# Nanobody variants against Vps29

The target is vacuolar protein sorting-associated protein 29 (Vps29) from Euglenozoa.

Target sequence: MVLVLVVGDLHVPQRAASIPKVFTQMFTPGRIQLVLITGNVGCREMYDYFRSIVPDVYCAKGEFDSCWWPNVNSKHASDTDKLLQDTHVINVESLRIGLIHGHQAIPCGDRDMLAMLQRKLDVDVLVSGATHNNKVFEFGGHLFVNPGSITGAFTTRRLDVVPTFVLLDIQDKKVTSFSYAYAPGEGVGGEDFKIKRKTWIKDEEEEGEETQKPPASAVPPPPPPE

Starting nanobody, numbered sequentially rather than by an antibody scheme: EVQLVESGGGLVQPGGSLRLSCAASGFLRESGAIIGWVRRAPGKGEELVARLLPFFGVTSYADSVKGRFTISADISKNTAYLQMNSLRVEDTAVYYCAKFALGEDSWSPILDYWGQGTLVTVSS

Here is the predicted structure of the unmutated complex.
């Protein structure tokens, strides 16, 4: 089992001040093995924050990262600076995972363009951002993961972006994704966030198109007697 | 199969303390696991008292119990706890340990399983 934190489009401080505290309280050291950042971080301090959670942090370059991006060709560049690239292909258990910001797909978020990037990188899972919209979907036998903006950074088209991220629980060829969305006072039981689960298994084509309904056994038992 | 068994209920005076235990099956170690406590007072509906994501240690509480109750878990013992302090007469209820499920591709977790309950009575 490998637990992967997927975040992106932070734009700190240019478009958002911080990550919601309810989210940072979840990122205790020792539980997460890998962090994937889709890019548009905004400053070195936010990158260094994720480095403090785990040693293995991969970050793709977004179109607004030039102001803080180190010179990775310098003779003084650290080994960790080499994890700052335009794209990455990372092996996690039996899966190849691609990491790219996604501004390269025109229009941003277009499924067919993302599928072309997936094919070019030859990956099982493509992690991308740029849309500031959390989305996890299966297409053509491959998984596509967009964490949205963990800070809720605005875009030129939207000012009311909801802060989101994704956790991937990877067990061999099975990916269970958990999307988290900031929802102050609107979560179940008054929690400040909502969670959405999606399950994907590589090479399970015979089951791929049925919409899964909640199982009948998930219906609560009758209330206890008075 | 999911199994939830509550214990630790009883009679206690106002201002007193009790600790409830929930022996759970092995699901508490899962990164998406959600466990909580629901209570039902006589003649009243169910109230979600506290909820925990055990893997991350994230908690939430009903306003009626904030600052007095603490939910926790020992994943290695497959056990969740509800520490109840500064108990009041209105805390008298049957307390149920509850597992919540996340539906596929849905933002709405649902109450999946609950136990038989343990009675807590707060009276002089």
């Amino acid at each position: 089992m490998v637990l992967v934190l997927v975040v992106g489009d932070l734009h700190v401080p240019q478009r958002a001040a911080s990550i919601p505290k309810v989210f940072t309280q979840m990122f205790t050291p020792g539980r997460i093995q890998l962090v994937l950042i889709t890019g548009n971080v905004g400053c070195r301090e936010m990158y260094d924050y994720f480095r403090s959670i785990v040693p293995d942090v991969y970050c793709a370059k977004g179109e607004f990262d030039s102001c803080w991006w180190p010179n990775v060709n310098s003779k003084h560049a650290s080994d960790t600076d080499k994890l700052l690239q335009d794209t990455h292909v990372i092996n996690v258990e039996s899966l190849r995972i691609g990491l790219i910001h996604g501004h390269q797909a025109i229009p941003c978020g277009d499924r067919d363009m993302l599928a072309m990037l997936q094919r070019k990188l030859d990956v099982d899972v493509l992690v991308s951002g740029a849309t500031h919209n959390n989305k996890v979907f299966e297409f053509g036998g491959h998984l596509f993961v967009n964490p949205g903006s963990i800070t809720g950074a605005f875009t030129t088209r939207r000012l009311d972006v909801v802060p989101t991220f994704v956790l991937l629980d990877i067990q061999d060829k099975k990916v269970t994704s958990f999307s988290y969305a900031y929802a102050p006072g609107e979560g179940v039981g008054g929690e400040d966030f909502k969670i959405k689960r999606k399950t994907w298994i590589k090479d399970e084509e015979e089951e791929g198109e049925e919409t899964q309904k909640p199982p009948a056994s998930a219906v609560p038992p009758p209330p206890p007697p008075e | 199969e999911v199994q939830l068994v509550e214990s630790g209920g009883g009679l206690v005076q106002p201002g007193g303390s009790l600790r409830l235990s929930c022996a759970a099956s092995g699901f508490l170690r899962e990164s998406g696991a959600i466990i909580g406590w629901v209570r039902r007072a006589p003649g009243k509906g169910e109230e979600l008292v506290a909820r925990l994501l055990p893997f991350f240690g994230v908690t939430s509480y009903a306003d009626s119990v904030k600052g007095r109750f603490t939910i926790s878990a020992d994943i290695s013992k497959n056990t969740a706890y509800l520490q109840m302090n500064s108990l009041r007469v209105e805390d008298t209820a049957v307390y149920y340990c509850a597992k919540f499920a996340l539906g596929e591709d849905s933002w709405s977790p649902i109450l999946d399983y609950w136990g038989q309950g343990t009675l807590v009575t707060v009276s002089s």

Every structure and binding effect here is computed, not measured.

## F56V+I110V

We begin with F56V in the nanobody's CDR2 and I110V in CDR3, a pair predicted to be neutral. F56 rests against the target's L3, M26 and L167, while the smaller valine reaches only M26. Position 110 has no stable contact either way. Binder S31 gains packing against target D169 and F178, which may offset the loss. The starting design remains the parent, our running best.

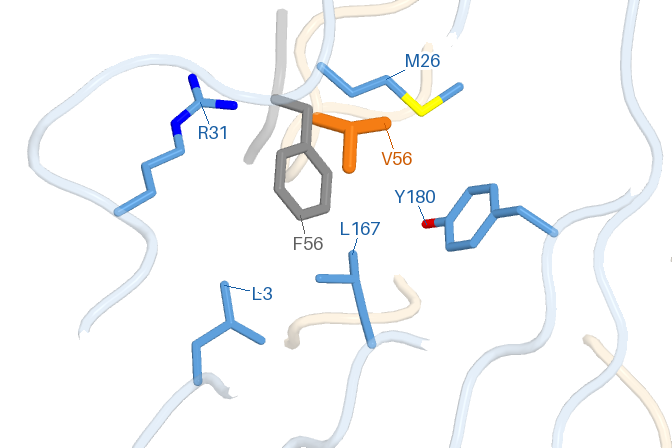
F56V, with the old side chain in gray, the new one in orange, and target L3, M26, R31, L167 and Y180 in blue. Only one of the repeated predictions is pictured each time, with dashes for its possible hydrogen bonds; a bond that most other predictions lack is treated as absent in the text.

## P109E

The CDR3 swap P109E outperforms the parent in silico. Proline only grazes the target's V188, whereas glutamate settles against it, and binder D105 gains a salt bridge to target K198. Removing the proline ring may let the loop adjust to the surface. This mutant becomes the parent.

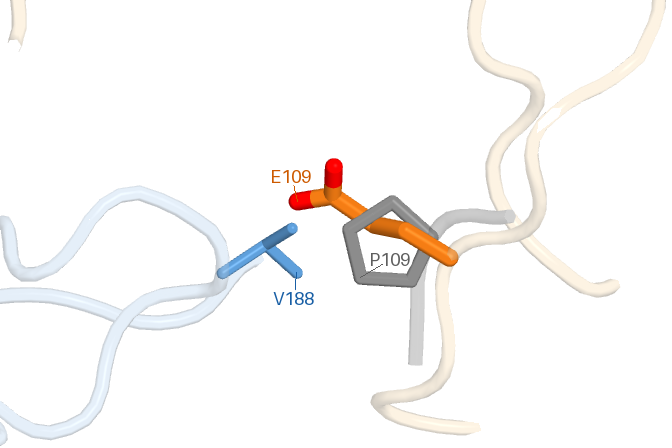
P109E beside target V188.

## R51Q

With R51Q, in CDR2, predicted affinity decreases. Arginine lies against the target's V188 and forms a salt bridge with its E191. Glutamine, shorter and uncharged, merely brushes target V188 and G189. Both reach and positive charge probably matter here, and we keep R51.

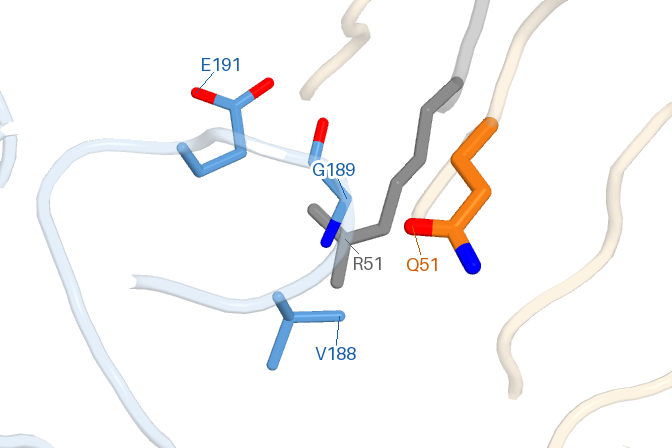
R51Q with target V188, G189 and E191.

## S108G

Back in CDR3, S108G is predicted to be beneficial. Serine has no lasting contact with the target, but glycine makes a backbone-to-backbone hydrogen bond with target I195. How can removing a side chain add a bond? Glycine allows backbone angles that other residues disfavor, so it may let the two main chains line up. We carry the swap forward.

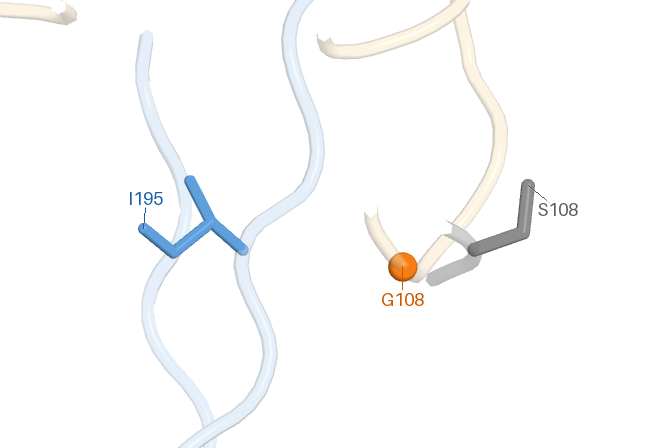
S108G next to target I195.

## S106Y

The CDR3 mutant S106Y comes out behind in the prediction. Both residues only skim the target's I195, K196 and R197, and tyrosine also brushes its P214 and P215. Elsewhere, binder F56 loses target L3, while binder S60 and F100 gain contacts with target E191 and V188, respectively. These mixed changes do not clearly explain the result. S106 stays.

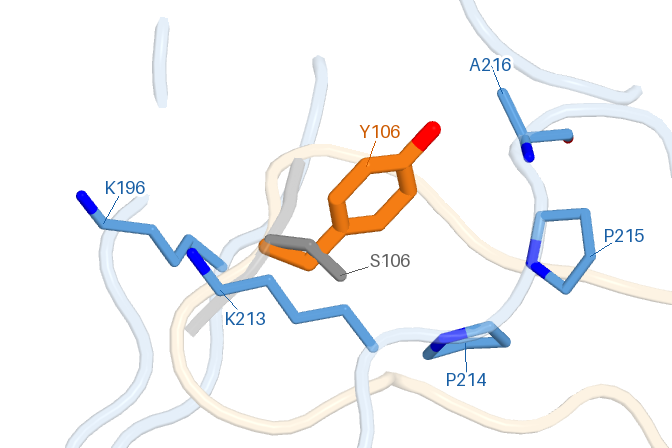
S106Y with target K196 and K213 through A216.

## W107L

One position along, W107L is predicted to be severely damaging. The tryptophan spans two target strands, touching S179, Y180 and A181 on one and K194, I195 and K196 on the other. Leucine holds only the second, and binder L48, F56 and E104 lose some packing too. Leucine is also hydrophobic, so what is missing is probably the breadth of the indole ring. The parent is unchanged.

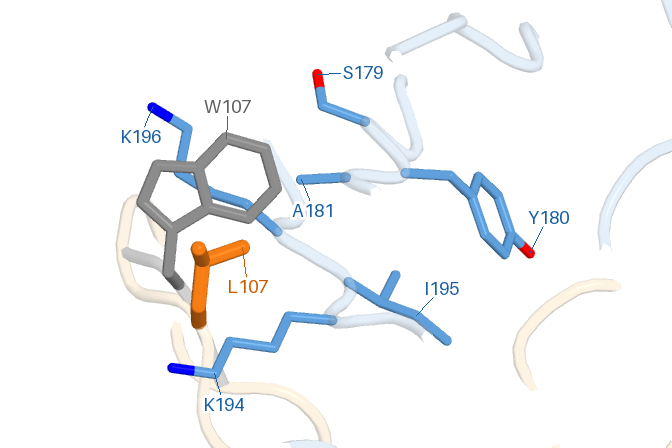
W107L among target S179 through A181 and K194 through K196.

## F55Y

When we make the CDR2 swap F55Y, predicted affinity increases. Tyrosine preserves the packing against the target's L3 and R31, along with the hydrogen bond from its own backbone to R31. It adds contact with target M1 and a hydrogen bond to the backbone of R31. The hydroxyl seems to supply a polar anchor without costing the ring its place. Y55 joins the parent.

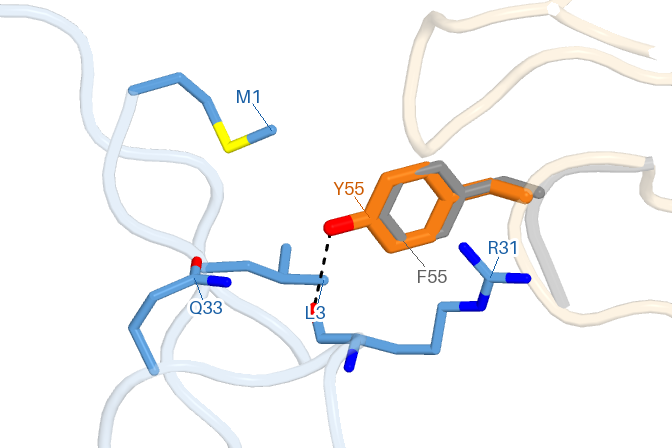
F55Y with target M1, L3, R31 and Q33.

## E104R

E104R reverses a charge in CDR3, and the mutant underperforms in silico. Glutamate forms a salt bridge with the target's R197, lies against K198 and T199, and hydrogen-bonds to both the side chain and backbone of T199. Arginine keeps just a glancing contact with R197. A positive side chain is likely a poor partner for this basic stretch, so we retain E104.

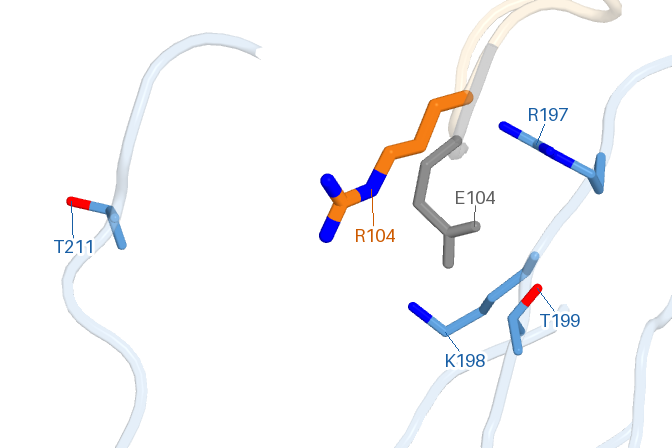
E104R with target R197, K198, T199 and T211.

## G103L+S106P

Together, the CDR3 swaps G103L+S106P are predicted to be tolerated, with no net gain. L103 makes a main-chain hydrogen bond to the backbone of target R197, while P106 hardly meets the target. Binder E109 gains contact with target V188. However, binder E104 shifts its salt bridge from target R197 to K198 and loses its hydrogen bonds to T199. Gains and losses may cancel, and the parent stands.

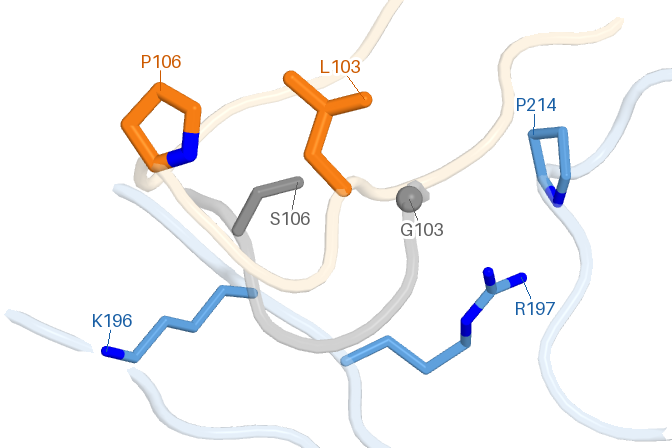
G103L+S106P with target K196, R197 and P214.

## E104L+I110V

The pair E104L+I110V, also in CDR3, is predicted to be deleterious. Leucine cannot reproduce glutamate's salt bridge to target R197 or its hydrogen bonds to T199, and V110 only grazes target S217. Position 104 is the likelier cause, given the result for E104R, though this mutant does not separate the swaps. We keep neither.

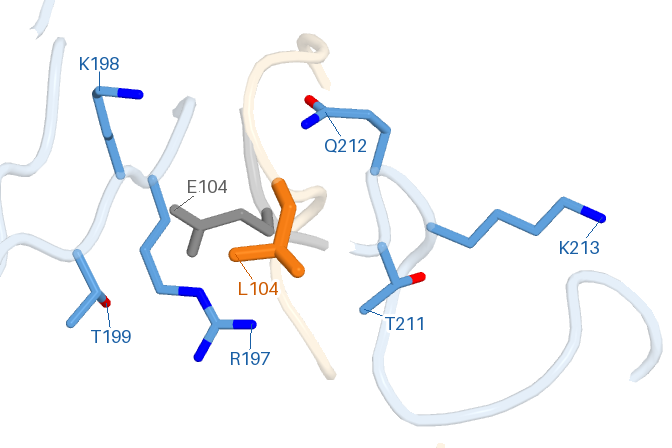
E104L with target R197 through T199 and T211 through K213.

## G103L+L111I

Now we combine G103L with L111I in CDR3, and the mutant comes out ahead in the prediction. L103 hydrogen-bonds, backbone to backbone, with target R197, while position 111 gives up a faint contact with target P221. Binder E109 gains packing against target V188, and binder R51 loses its packing against target E191.

The new bond may help, but it also appears with glycine at 103 in E104R and E104L+I110V, and with leucine in the neutral G103L+S106P. We cannot credit either swap alone, and both enter the parent.

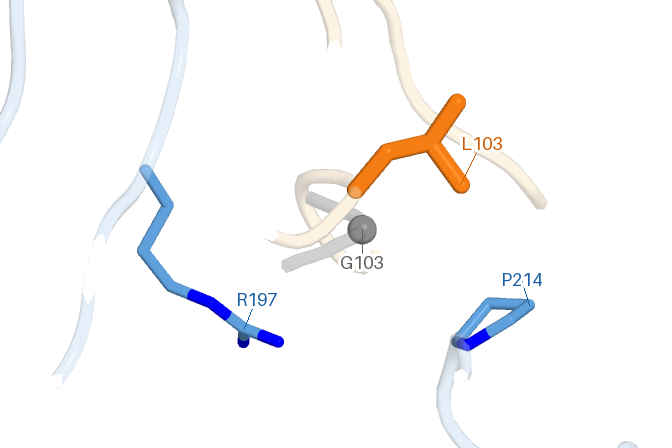
G103L with target R197 and P214.

## T59S

The CDR2 swap T59S leaves predicted affinity about the same. Threonine and serine each make only marginal contact with the target's E191, so the methyl group that distinguishes them appears to matter little. We stay with T59.

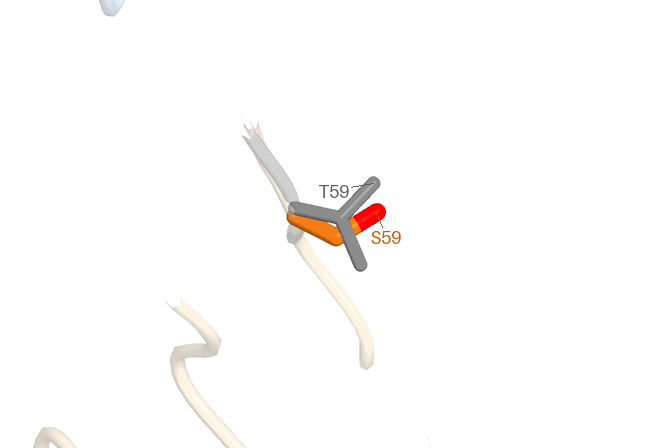
T59S, with no target residue close enough to be drawn.

## D105G+G108S

In CDR3, D105G+G108S is predicted to be neutral. G105 retains the backbone hydrogen bond with target R197 but lacks aspartate's salt bridge to K198. Restoring S108 removes the bond to target I195. Binder L103 also loses its bond to target R197, and binder W107 its contact with target Y180. The contacts do not explain why these losses cost so little; perhaps a glycine at 105 compensates by freeing the loop. The parent keeps D105 and G108.

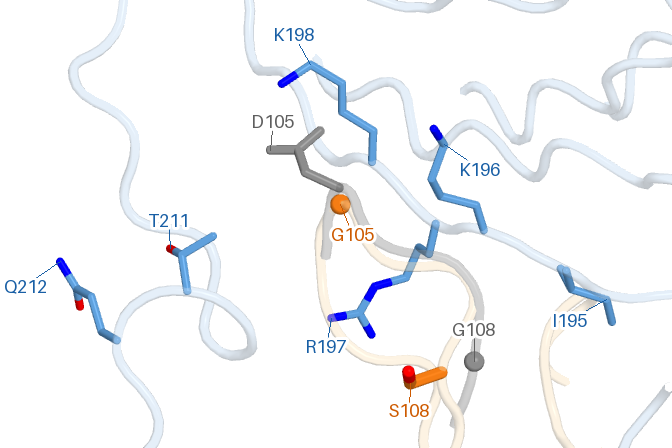
D105G+G108S with target I195 through K198, T211 and Q212.

## S31T+S106E

With S31T in CDR1 and S106E in CDR3, the mutant comes out level in the prediction. Threonine keeps serine's contact with target L3 and its hydrogen bond to D169, and also reaches F178. E106, like the serine it replaces, only skims target I195 through R197. The interface changes little, which fits the outcome, and neither swap is adopted.

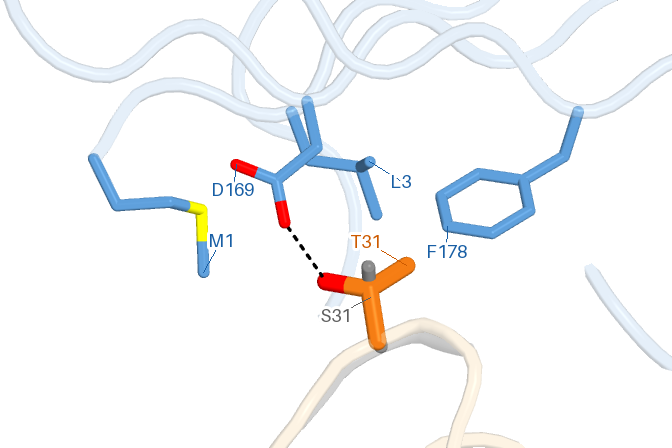
S31T with target M1, L3, D169 and F178.

## E104N+W107Q

The CDR3 mutant E104N+W107Q underperforms the parent in silico. Asparagine keeps only the hydrogen bond to the backbone of target T199, and glutamine retains only target K196 from tryptophan's broad footprint. Binder L103 and G108 lose their backbone bonds as well, suggesting a looser fit along the strand. Either swap could contribute, and we discard both.

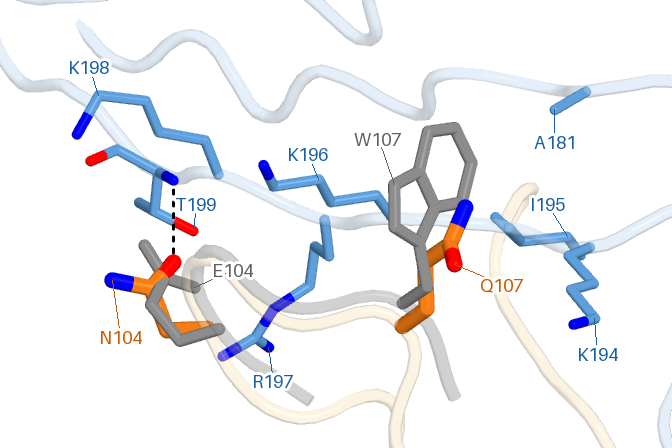
E104N+W107Q with target A181 and K194 through T199.

## E109L

Predicted affinity decreases with the CDR3 swap E109L. We might expect leucine to suit the target's hydrophobic V188, yet it forms no stable contact where glutamate did. Binder L103 loses its bond to target R197, and binder W107 no longer meets target Y180. Position 109 may therefore influence how the whole loop sits. E109 remains.

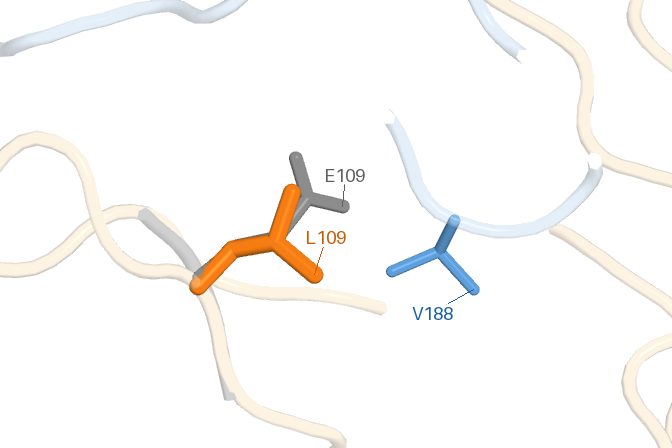
E109L beside target V188.

## F56L

In CDR2, F56L is predicted to be tolerated, without improvement. Leucine keeps target L167, lets go of L3 and M26, and gains a hydrogen bond from its backbone to target R31. Binder S31, L53 and L103 lose contacts, while binder R51 and S60 gain them with target E191. As with valine, the interface seems able to accommodate a smaller hydrophobic residue here. The parent retains F56.

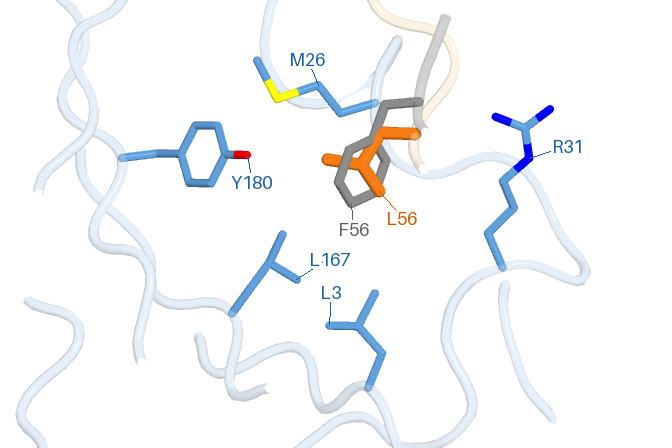
F56L with target L3, M26, R31, L167 and Y180.

## F55Y+G103L+S108G+P109E+L111I

The best design overall carries these five swaps. It comes out far ahead of the starting nanobody in the prediction, and its interface is modelled with confidence.

Its sequence is: EVQLVESGGGLVQPGGSLRLSCAASGFLRESGAIIGWVRRAPGKGEELVARLLPYFGVTSYADSVKGRFTISADISKNTAYLQMNSLRVEDTAVYYCAKFALLEDSWGEIIDYWGQGTLVTVSS

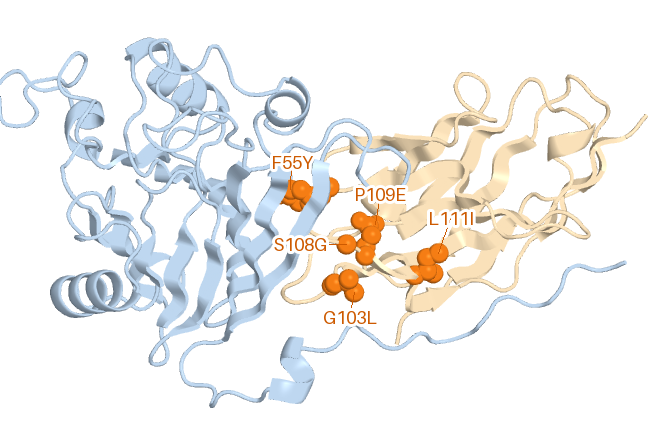
The whole final complex, with the target in pale blue, the binder in pale orange, and the side chains that differ from the start as orange spheres.

## What this target wants from a binder

The predictions favor a CDR3 that lies along the target strand from K194 to T199. Binder position 107 calls for the broad ring of tryptophan, which also reaches the strand carrying target S179 to A181. Position 104 calls for glutamate, to pair with target R197 and hydrogen-bond to T199. Around these, the models prefer glycine at 108, glutamate at 109, and L103 together with I111.

In CDR2, they favor arginine at 51 opposite target E191, and tyrosine at 55 against target M1, L3 and R31. Binder L53 and V58, along with L102 in CDR3, provide further hydrophobic contacts, though no mutant tests them. There appears to be room for smaller hydrophobic residues at 56, and for either serine or threonine at 31 and 59.

The predictions argue against shrinking the binder's W107, removing the charge of R51, making E104 positive or uncharged, and placing tyrosine at 106 or leucine at 109.